# Recognition of UPF0145 protein CSW64_14665 by a helical minibinder

The target was UPF0145 protein CSW64_14665, from Caulobacteraceae.

Target sequence: MLITTTPFIEGQPVRAYKGAIYAQSILGANVVIDLLGAIRDFIGGHSRSYERVLARAREDAMKNLVKEAEKLGANAIIAVDLDYNTVGPQAQMLMVSVSGTAVVI

Starting binder sequence: SPEEASIAAKLIDLMLVAEPKPENEEKAERKIAKLFRQNPDADKSIELLKSIKDRMNPEKKAEAEFILKTYDEVKAEQQ

Co-folded model of the target and the binder:
């Protein structure tokens, strides 16, 4: 599955537009508190657990997006966008959202 | 606690918005401003950010400074 943030791939024209696709991954309140703890304990360097947790959440959302593209018979996803927002009744959770356009190239 | 988690989630969201590319400053400013308008507790997240920013690595500190600058600009516009 070819994935790009650009609206097209030079030299690879879109042969079929399969539709918009969307997926997300949610970090619960306990994970959010742990991430804050990792940031607060960070002195002069990178927190590996902070970066690993975020990378996993993005990876999970992308895997779900690829599954949606495969259901539509696509071989590529163009115009991929990644976004974050707080969710839950108290805005205590973090949602990682990915979107894109499923296509055949 | 749910309140602590909310303060943390908003801070992390702000830092993620600032992280990818300060060169797309207008898009990042719009996202930060939207978060502040939609989340009345965001002032607490800014206070937390100010308390930790000087201990961050240079890349994260630069992101924190961008967030704080945008916060001040949004607050100035609301007056």
């Amino acid at each position: 599955m070819l994935i790009t943030t650009t609206p097209f791939i030079e030299g690879q024209p879109v042969r079929a537009y399969k539709g918009a696709i969307y997926a997300q991954s949610i970090l619960g309140a306990n994970v959010v508190i742990d991430l804050l703890g990792a940031i607060r304990d960070f002195i002069g360097g990178h927190s590996r657990s902070y970066e690993r947790v975020l990378a996993r959440a993005r990876e999970d959302a992308m895997k779900n997006l690829v599954k949606e593209a495969e259901k539509l018979g696509a071989n590529a996803i163009i115009a991929v966008d990644l976004d974050y927002n707080t969710v839950g009744p108290q805005a205590q959770m973090l949602m990682v959202s990915v979107s894109g356009t499923a296509v055949v190239i | 606690s749910p309140e602590e988690a909310s303060i943390a989630a908003k801070l992390i969201d702000l830092m993620l918005v600032a992280e990818p590319k300060p060169e797309n400053e207008e898009k990042a400013e719009r996202k930060i401003a939207k978060l502040f308008r939609q989340n009345p507790d965001a002032d607490k997240s800014i206070e937390l950010l100010k308390s930790i920013k000087d201990r961050m690595n240079p890349e994260k500190k630069a992101e924190a400074e961008f967030i704080l600058k945008t916060y001040d600009e949004v607050k100035a516009e609301q007056q």

All structures and changes in binding described here were predicted by computation, and none was confirmed by measurement.

## Helix 1 and its flanks

Judged against the starting design, which served as the first template, A5I/A8T was predicted to confer diminished binding. In binder helix 1, Ala5 had nestled against target Ala29, Ile33 and Gln92, and Ala8 against target Leu36. The variant could not be placed reliably on the target. Both replacements are larger and β-branched, so they may have crowded a close fit or made the helix less stable.

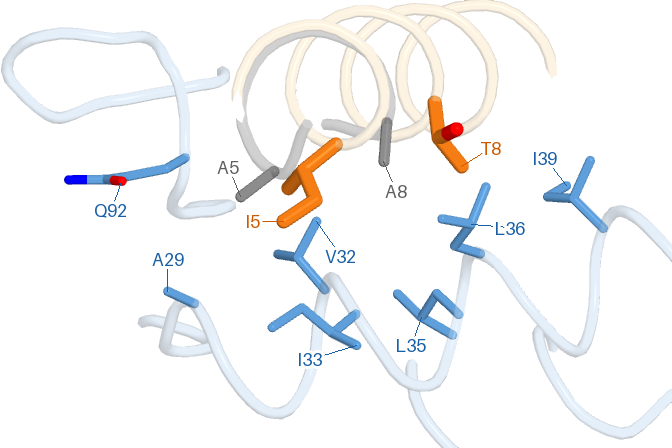
A5I/A8T beside target Ala29, Ile33, Leu36 and Gln92, with old side chains in gray, new ones in orange and target residues in blue. Dashes in these pictures mark polar contacts in a single prediction; the text follows the consensus of the predictions, so the two can differ.

The L16F/N39V variant, modelled with the target, was seemingly a weaker binder. Binder Leu16 had rested on target Leu54 and Tyr84, while Asn39, in a binder loop, only grazed target Thr86 and Ala91. No dependable complex emerged. A rigid phenyl ring may have fitted poorly where leucine sat, although the loop mutation could also have contributed.

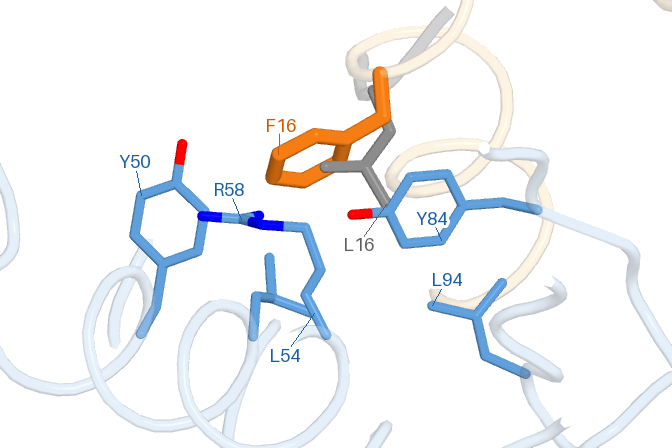
L16F among target Tyr50, Leu54, Arg58, Tyr84 and Leu94.

Predicted affinity for the target was reduced after A5L/E59Y. Binder Glu59, in helix 4, had made only glancing contact with target His46, whereas Ala5 lay well within the interface. The variant's binding mode was uncertain. Leucine favors helices, so if position 5 was responsible, bulk would explain both this result and the isoleucine one better than β-branching would.

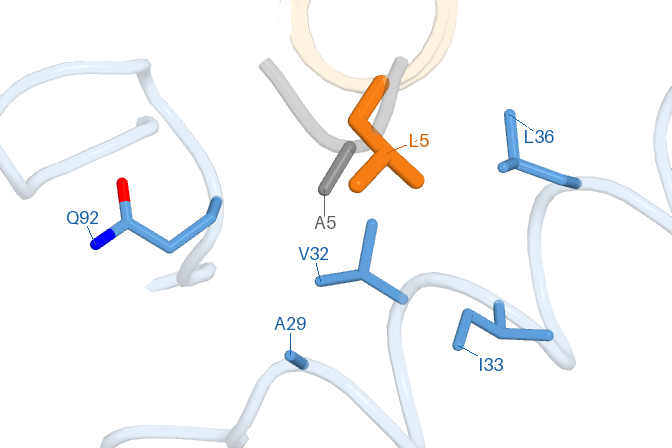
A5L with target Ala29, Val32, Ile33, Leu36 and Gln92.

Relative to the template, A8E/K10Y conferred diminished binding in the prediction. Binder Ala8 had met target Leu36, and Lys10, also in helix 1, had brushed target Thr86 and Ala91. The new contacts could not be established. A carboxylate is costly to desolvate against leucine, which offered a plausible explanation, but the tyrosine's effect was not separated from it.

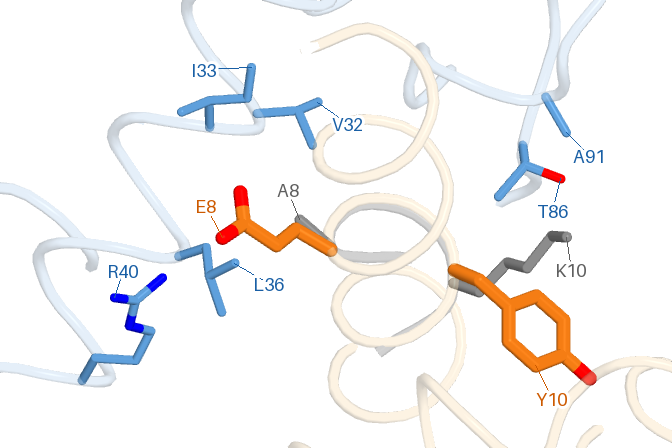
A8E/K10Y laid onto the template's pose, near target Leu36, Arg40, Thr86 and Ala91.

In the model, the K27E/N57M variant appeared to be a weaker binder. Lys27 of binder helix 2 had formed a salt bridge with target Asp81. Binder loop residue Asn57 had leaned on target Phe42 and hydrogen-bonded to target His46 and the Gly45 backbone. The variant found no well-defined position. Charge reversal probably set up repulsion, and methionine could not have reproduced hydrogen bonds made by an amide side chain. The starting design remained the template.

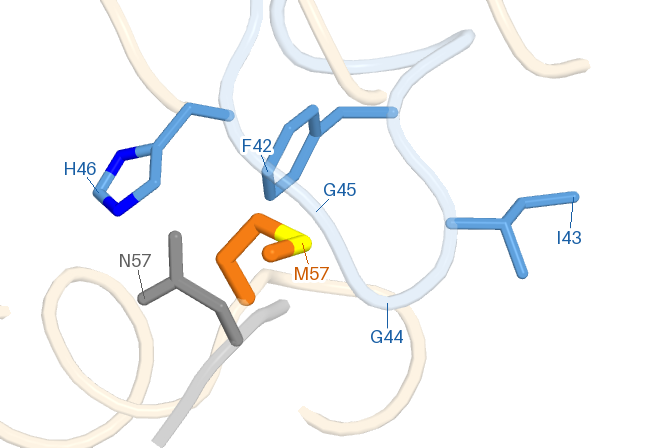
N57M laid onto the template's pose, beside the target segment from Phe42 to His46.

## The target strand around Asp83 and Tyr84

Computed affinity for the target improved after V17L/K34R. Neither Val17 in binder helix 1 nor Lys34 in helix 2 had held a lasting contact. Leu17 now reached target Tyr84, and Arg34 formed a salt bridge with target Asp83. Binder Lys31 added a salt bridge to target Asp81 and a hydrogen bond to the target's Leu82 backbone, and binder Asp13 bonded to the backbone of target Thr86, while binder Ala9 lost its packing against target Gln92. Longer side chains apparently engaged the strand better, though neither could be credited alone. This variant became the template.

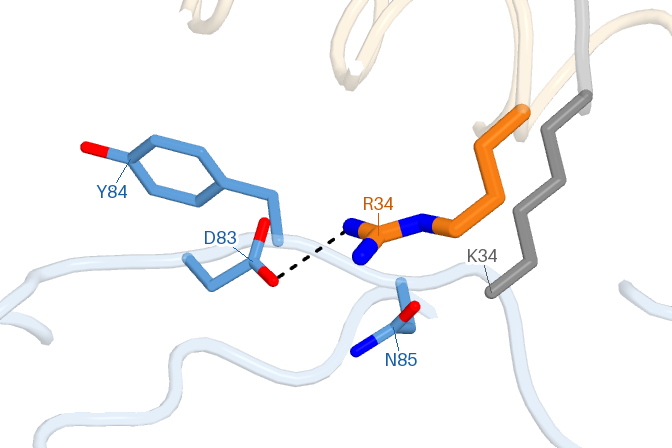
K34R alongside target Asp83, Tyr84 and Asn85.

Judged against the new template, A5L/L17H was predicted to confer greatly diminished binding. It again put leucine where binder Ala5 met target Ala29, Ile33 and Gln92, and it replaced the binder leucine lying on target Tyr84 with a more polar ring. No trustworthy arrangement was obtained. Crowding at one site and poorer nonpolar contact at the other may have acted together.

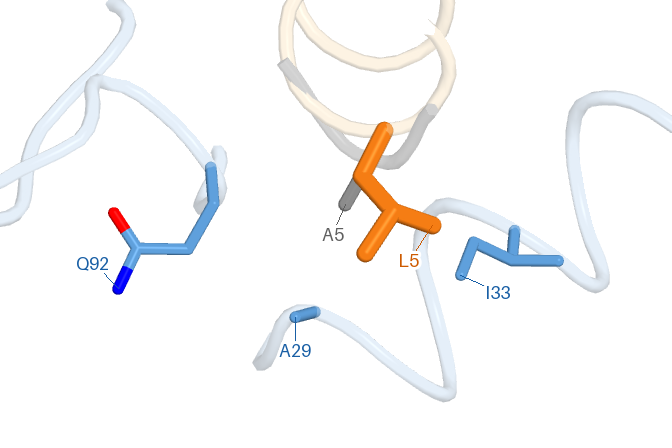
A5L superimposed on the template's pose, with target Ala29, Ile33 and Gln92.

The I12V/R34Y variant, as modelled, was seemingly a much weaker binder. Ile12 of binder helix 1 had lain against target Val32 and Leu35, and binder Arg34 had paired with target Asp83. The complex was left unresolved. Valine would reach less far toward the nonpolar target helix, and tyrosine could not supply the charge for a salt bridge, so either loss might have mattered.

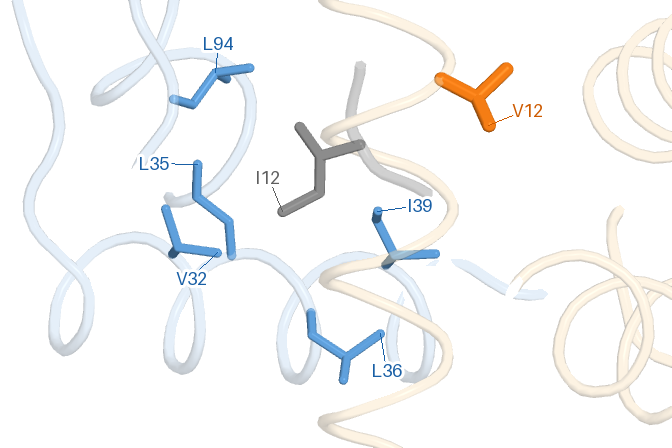
I12V laid onto the template's pose, among target Val32, Leu35, Leu36, Ile39 and Leu94.

## Helix 1 between the target's helix and loop

Expected affinity for the target fell sharply after A9D/M15S. Binder Ala9 had been lightly ringed by target Val32, Thr86 and the stretch from Ala91 to Leu94, while binder Met15 had covered target Ile39 and Phe42. With no reliable structure for the variant, the cause could only be inferred: aspartate brought charge into a confined space, and serine withdrew a long nonpolar side chain.

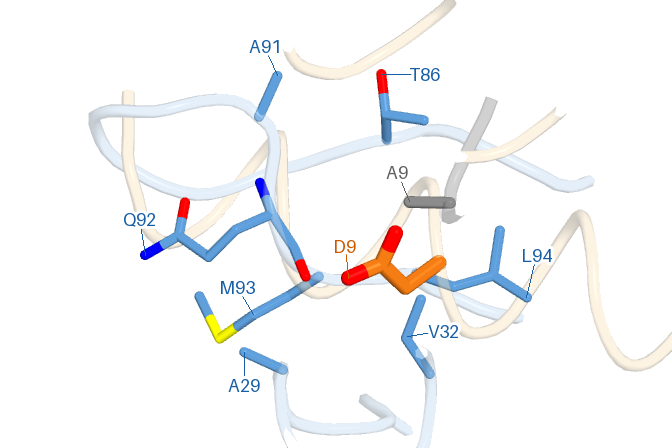
A9D placed on the template's pose, with target Val32, Thr86, Ala91, Gln92 and Leu94.

Compared with the template, A8E/L48Q was computed to confer far poorer binding. Binder Ala8 had touched target Val32 and Leu36, and Leu48 from binder helix 3 had converged on the same leucine. The variant did not settle into a clear orientation. Both mutations made the surroundings of target Leu36 more polar, which presumably spoiled a shared hydrophobic patch.

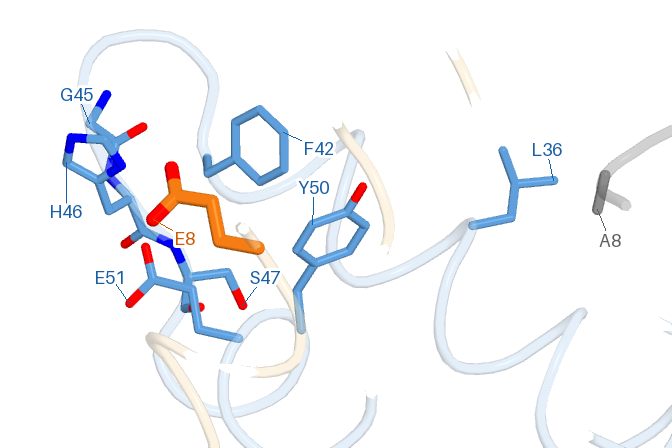
A8E laid onto the template's pose, with target Leu36, Phe42, His46 and Tyr50.

Modelling made the P2Y/S6T variant seem a much weaker binder. At the start of binder helix 1, Pro2 had rested against target Gln90, and Ser6 had hydrogen-bonded to the backbone of target Gln90 and Ala91. No credible contacts could be assigned afterward. Threonine kept the hydroxyl, but its added methyl, or the large tyrosine nearby, may have hindered close approach to this target loop.

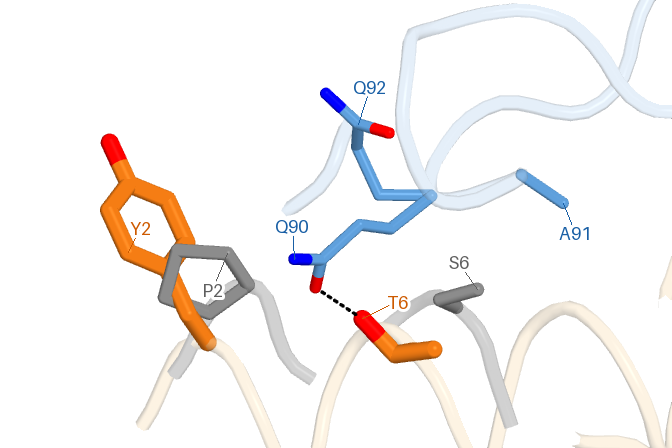
P2Y/S6T next to target Gln90, Ala91 and Gln92.

Predicted affinity was greatly reduced after A9N/L16K. Binder Ala9 again gave way to a larger, polar residue, and a charged side chain replaced binder Leu16 where it had met target Leu54 and Tyr84. The variant's placement was indeterminate. Taken with the earlier aspartate and phenylalanine variants, this suggested limited room at position 9 and a need for both nonpolar character and suitable shape at position 16, although none of these mutations was tested alone.

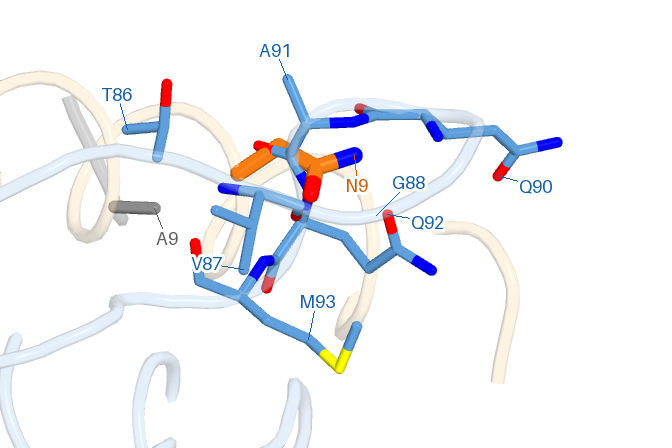
A9N overlaid on the template's pose, near target Thr86, Gln90, Ala91, Gln92 and Met93.

## The middle and ends of helix 1

Judged against the template, E4M/D13A was predicted to confer greatly improved binding. Binder Glu4 had lacked a stable partner, whereas Met4 lay on target Leu36. Binder Asp13 had contacted target Tyr84, Asn85 and Leu94 and bonded to the Thr86 backbone; Ala13 kept only the tyrosine contact. In binder helix 2, Arg34 gained a hydrogen bond to the backbone of target Tyr84, and Gln38 gained one to target Asn85.

Removing a partly buried carboxylate may have been worth more than the contacts it made, letting helix 2 settle against the strand, though methionine could have shared in the gain. Both mutations passed into the template.

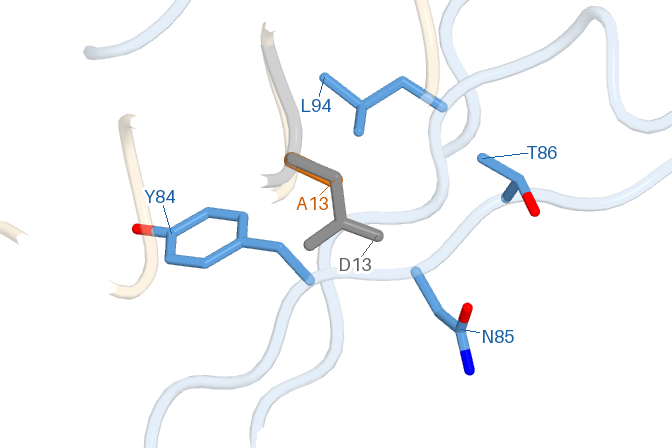
D13A facing target Tyr84, Asn85, Thr86 and Leu94.

The A5N/A13F variant, modelled with the target, was seemingly a far weaker binder. Binder Ala5 had fitted against target Ala29, Ile33 and Gln92, and binder Ala13 against target Tyr84. With both enlarged, no convincing complex was found. Phenylalanine may have been too bulky to lie against the strand, while asparagine, like isoleucine and leucine before it, may have overfilled the space at position 5.

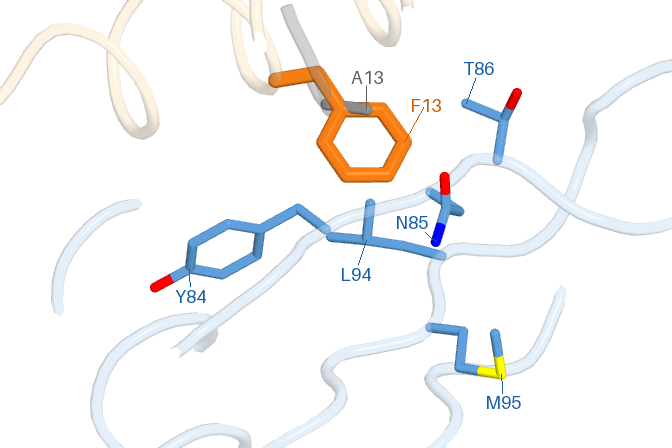
A13F with target Tyr84, Asn85, Thr86, Leu94 and Met95.

Computed affinity for the target rose after M4E/P20Q. Binder position 4 returned to glutamate, now touching target Ile33 in place of Leu36. Binder Pro20 had made no persistent contact, but Gln20 hydrogen-bonded to the backbone of target Leu82. Contact between binder Lys60 and target Phe42 was lost. The new bond, or relief of proline's strain on helix 1, could explain the gain, and Met4 appeared dispensable, at least alongside Gln20. This variant became the template.

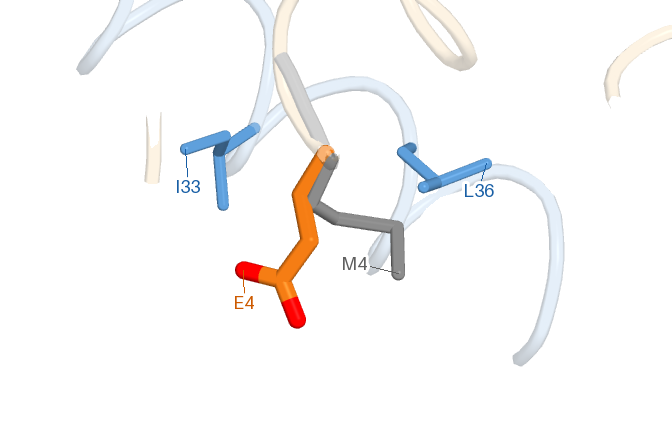
M4E beside target Ile33 and Leu36.

## Contacts around helices 2 and 3

Against this template, R55K/M56L conferred essentially no change in predicted binding. Lys55 in binder helix 3 lay against target Ile43 as arginine had. In the adjoining binder loop, Met56 had also contacted that isoleucine, whereas Leu56 only skimmed target Phe42, against which binder Lys60 packed once more. These small exchanges may have offset each other, and the template was kept.

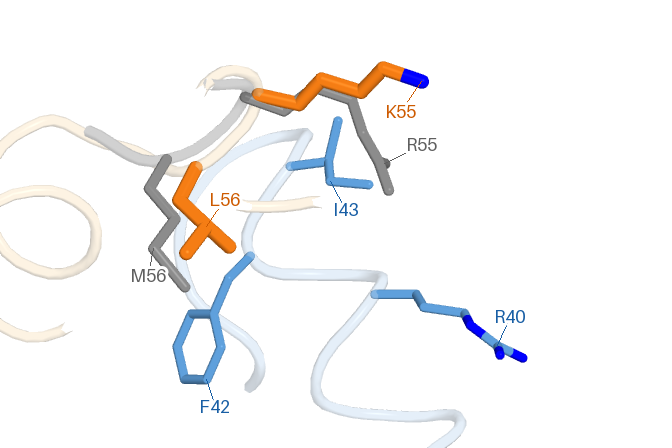
R55K/M56L near target Arg40, Phe42 and Ile43.

The modelled K31N/L35N variant appeared to bind more weakly. Binder Lys31 had paired with target Asp81, bonded to the target's Leu82 backbone and lain along target Asp83; Asn31 maintained none of this. Binder position 35 stayed at the fringe of target Tyr84 and Asn85. The hydrogen bonds from binder Arg34 and Gln38 disappeared, although binder Glu19 gained a salt bridge to target Arg58 and binder Lys60 regained target Phe42. A short, neutral residue at position 31 probably loosened the hold on the acidic strand, but L35N may also have played a part.

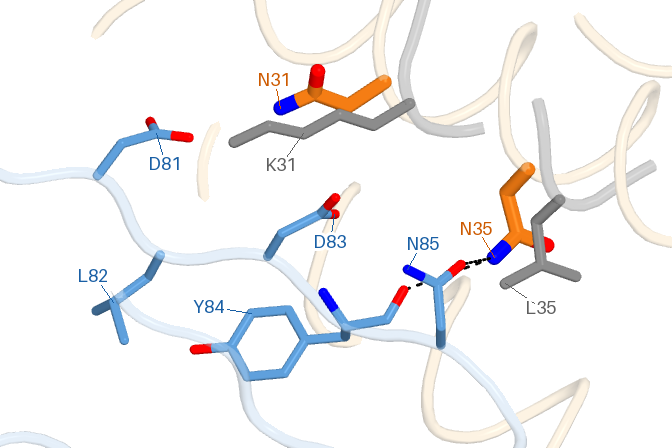
K31N/L35N along the target strand from Asp81 to Asn85.

Predicted affinity for the target declined after A8K/L35A. Binder Lys8 kept alanine's contact with target Leu36 but not Val32, and binder Ala35 no longer reached the target. Binder Ile12 gained target Leu36, while binder Met15 lost target Ile39. The hydrogen bonds from binder Arg34 and Gln38 vanished again. Their loss in both variants lacking Leu35 hinted that this leucine helped position helix 2, though lysine on a nonpolar patch was also a plausible cause of the decline.

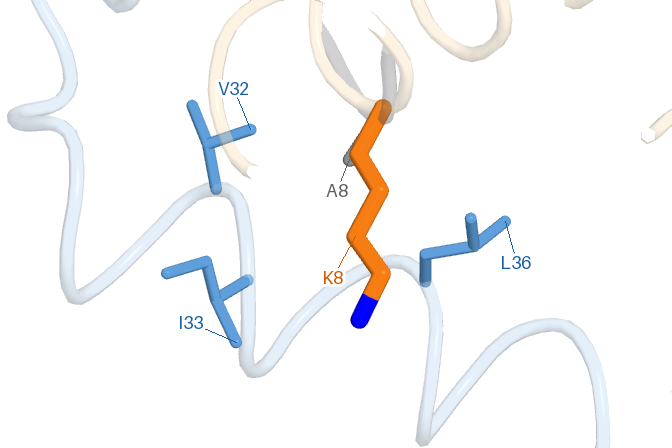
A8K against target Val32, Ile33 and Leu36.

## The whole interface

The best design was the template obtained with M4E/P20Q. It differed from the start by D13A/V17L/P20Q/K34R, had a confidently modelled interface and was predicted to bind far better.

Final binder sequence: SPEEASIAAKLIALMLLAEQKPENEEKAERKIARLFRQNPDADKSIELLKSIKDRMNPEKKAEAEFILKTYDEVKAEQQ

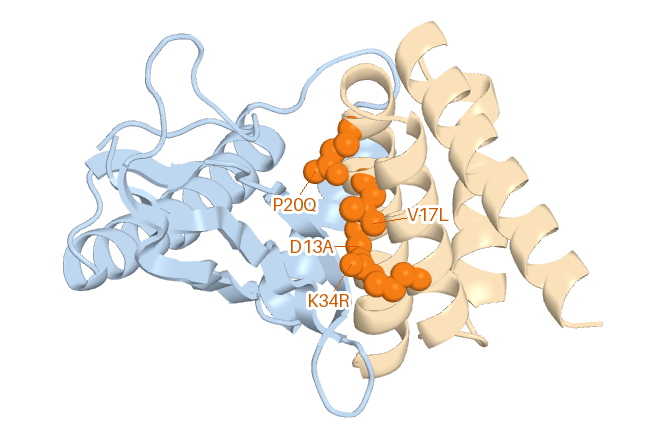
The final complex, with the target in pale blue, the binder in pale orange and side chains that differ from the start as orange spheres.

Because mutations came in pairs, the preferences of single positions remained inferences. The predictions favored a close-fitting helix 1, with alanine at binder positions 5, 8, 9 and 13, and Pro2 and Ser6 against the target's Gln90 loop. Larger nonpolar side chains surrounded these: binder Ile12, Met15 and Leu48 on the target helix bearing Leu35, Leu36 and Ile39, and binder Leu16 and Leu17 on target Tyr84.

Along the target strand, they favored long cationic side chains at binder positions 27, 31 and 34, opposite target Asp81 and Asp83, with binder Gln20 and Gln38 supplying hydrogen bonds and Leu35 retained. Binder positions 55 and 56 tolerated conservative change. The predictions disfavored bulk or charge at the alanine sites, polar or reshaped side chains at the main hydrophobic contacts, and loss of positive charge facing the target's aspartates.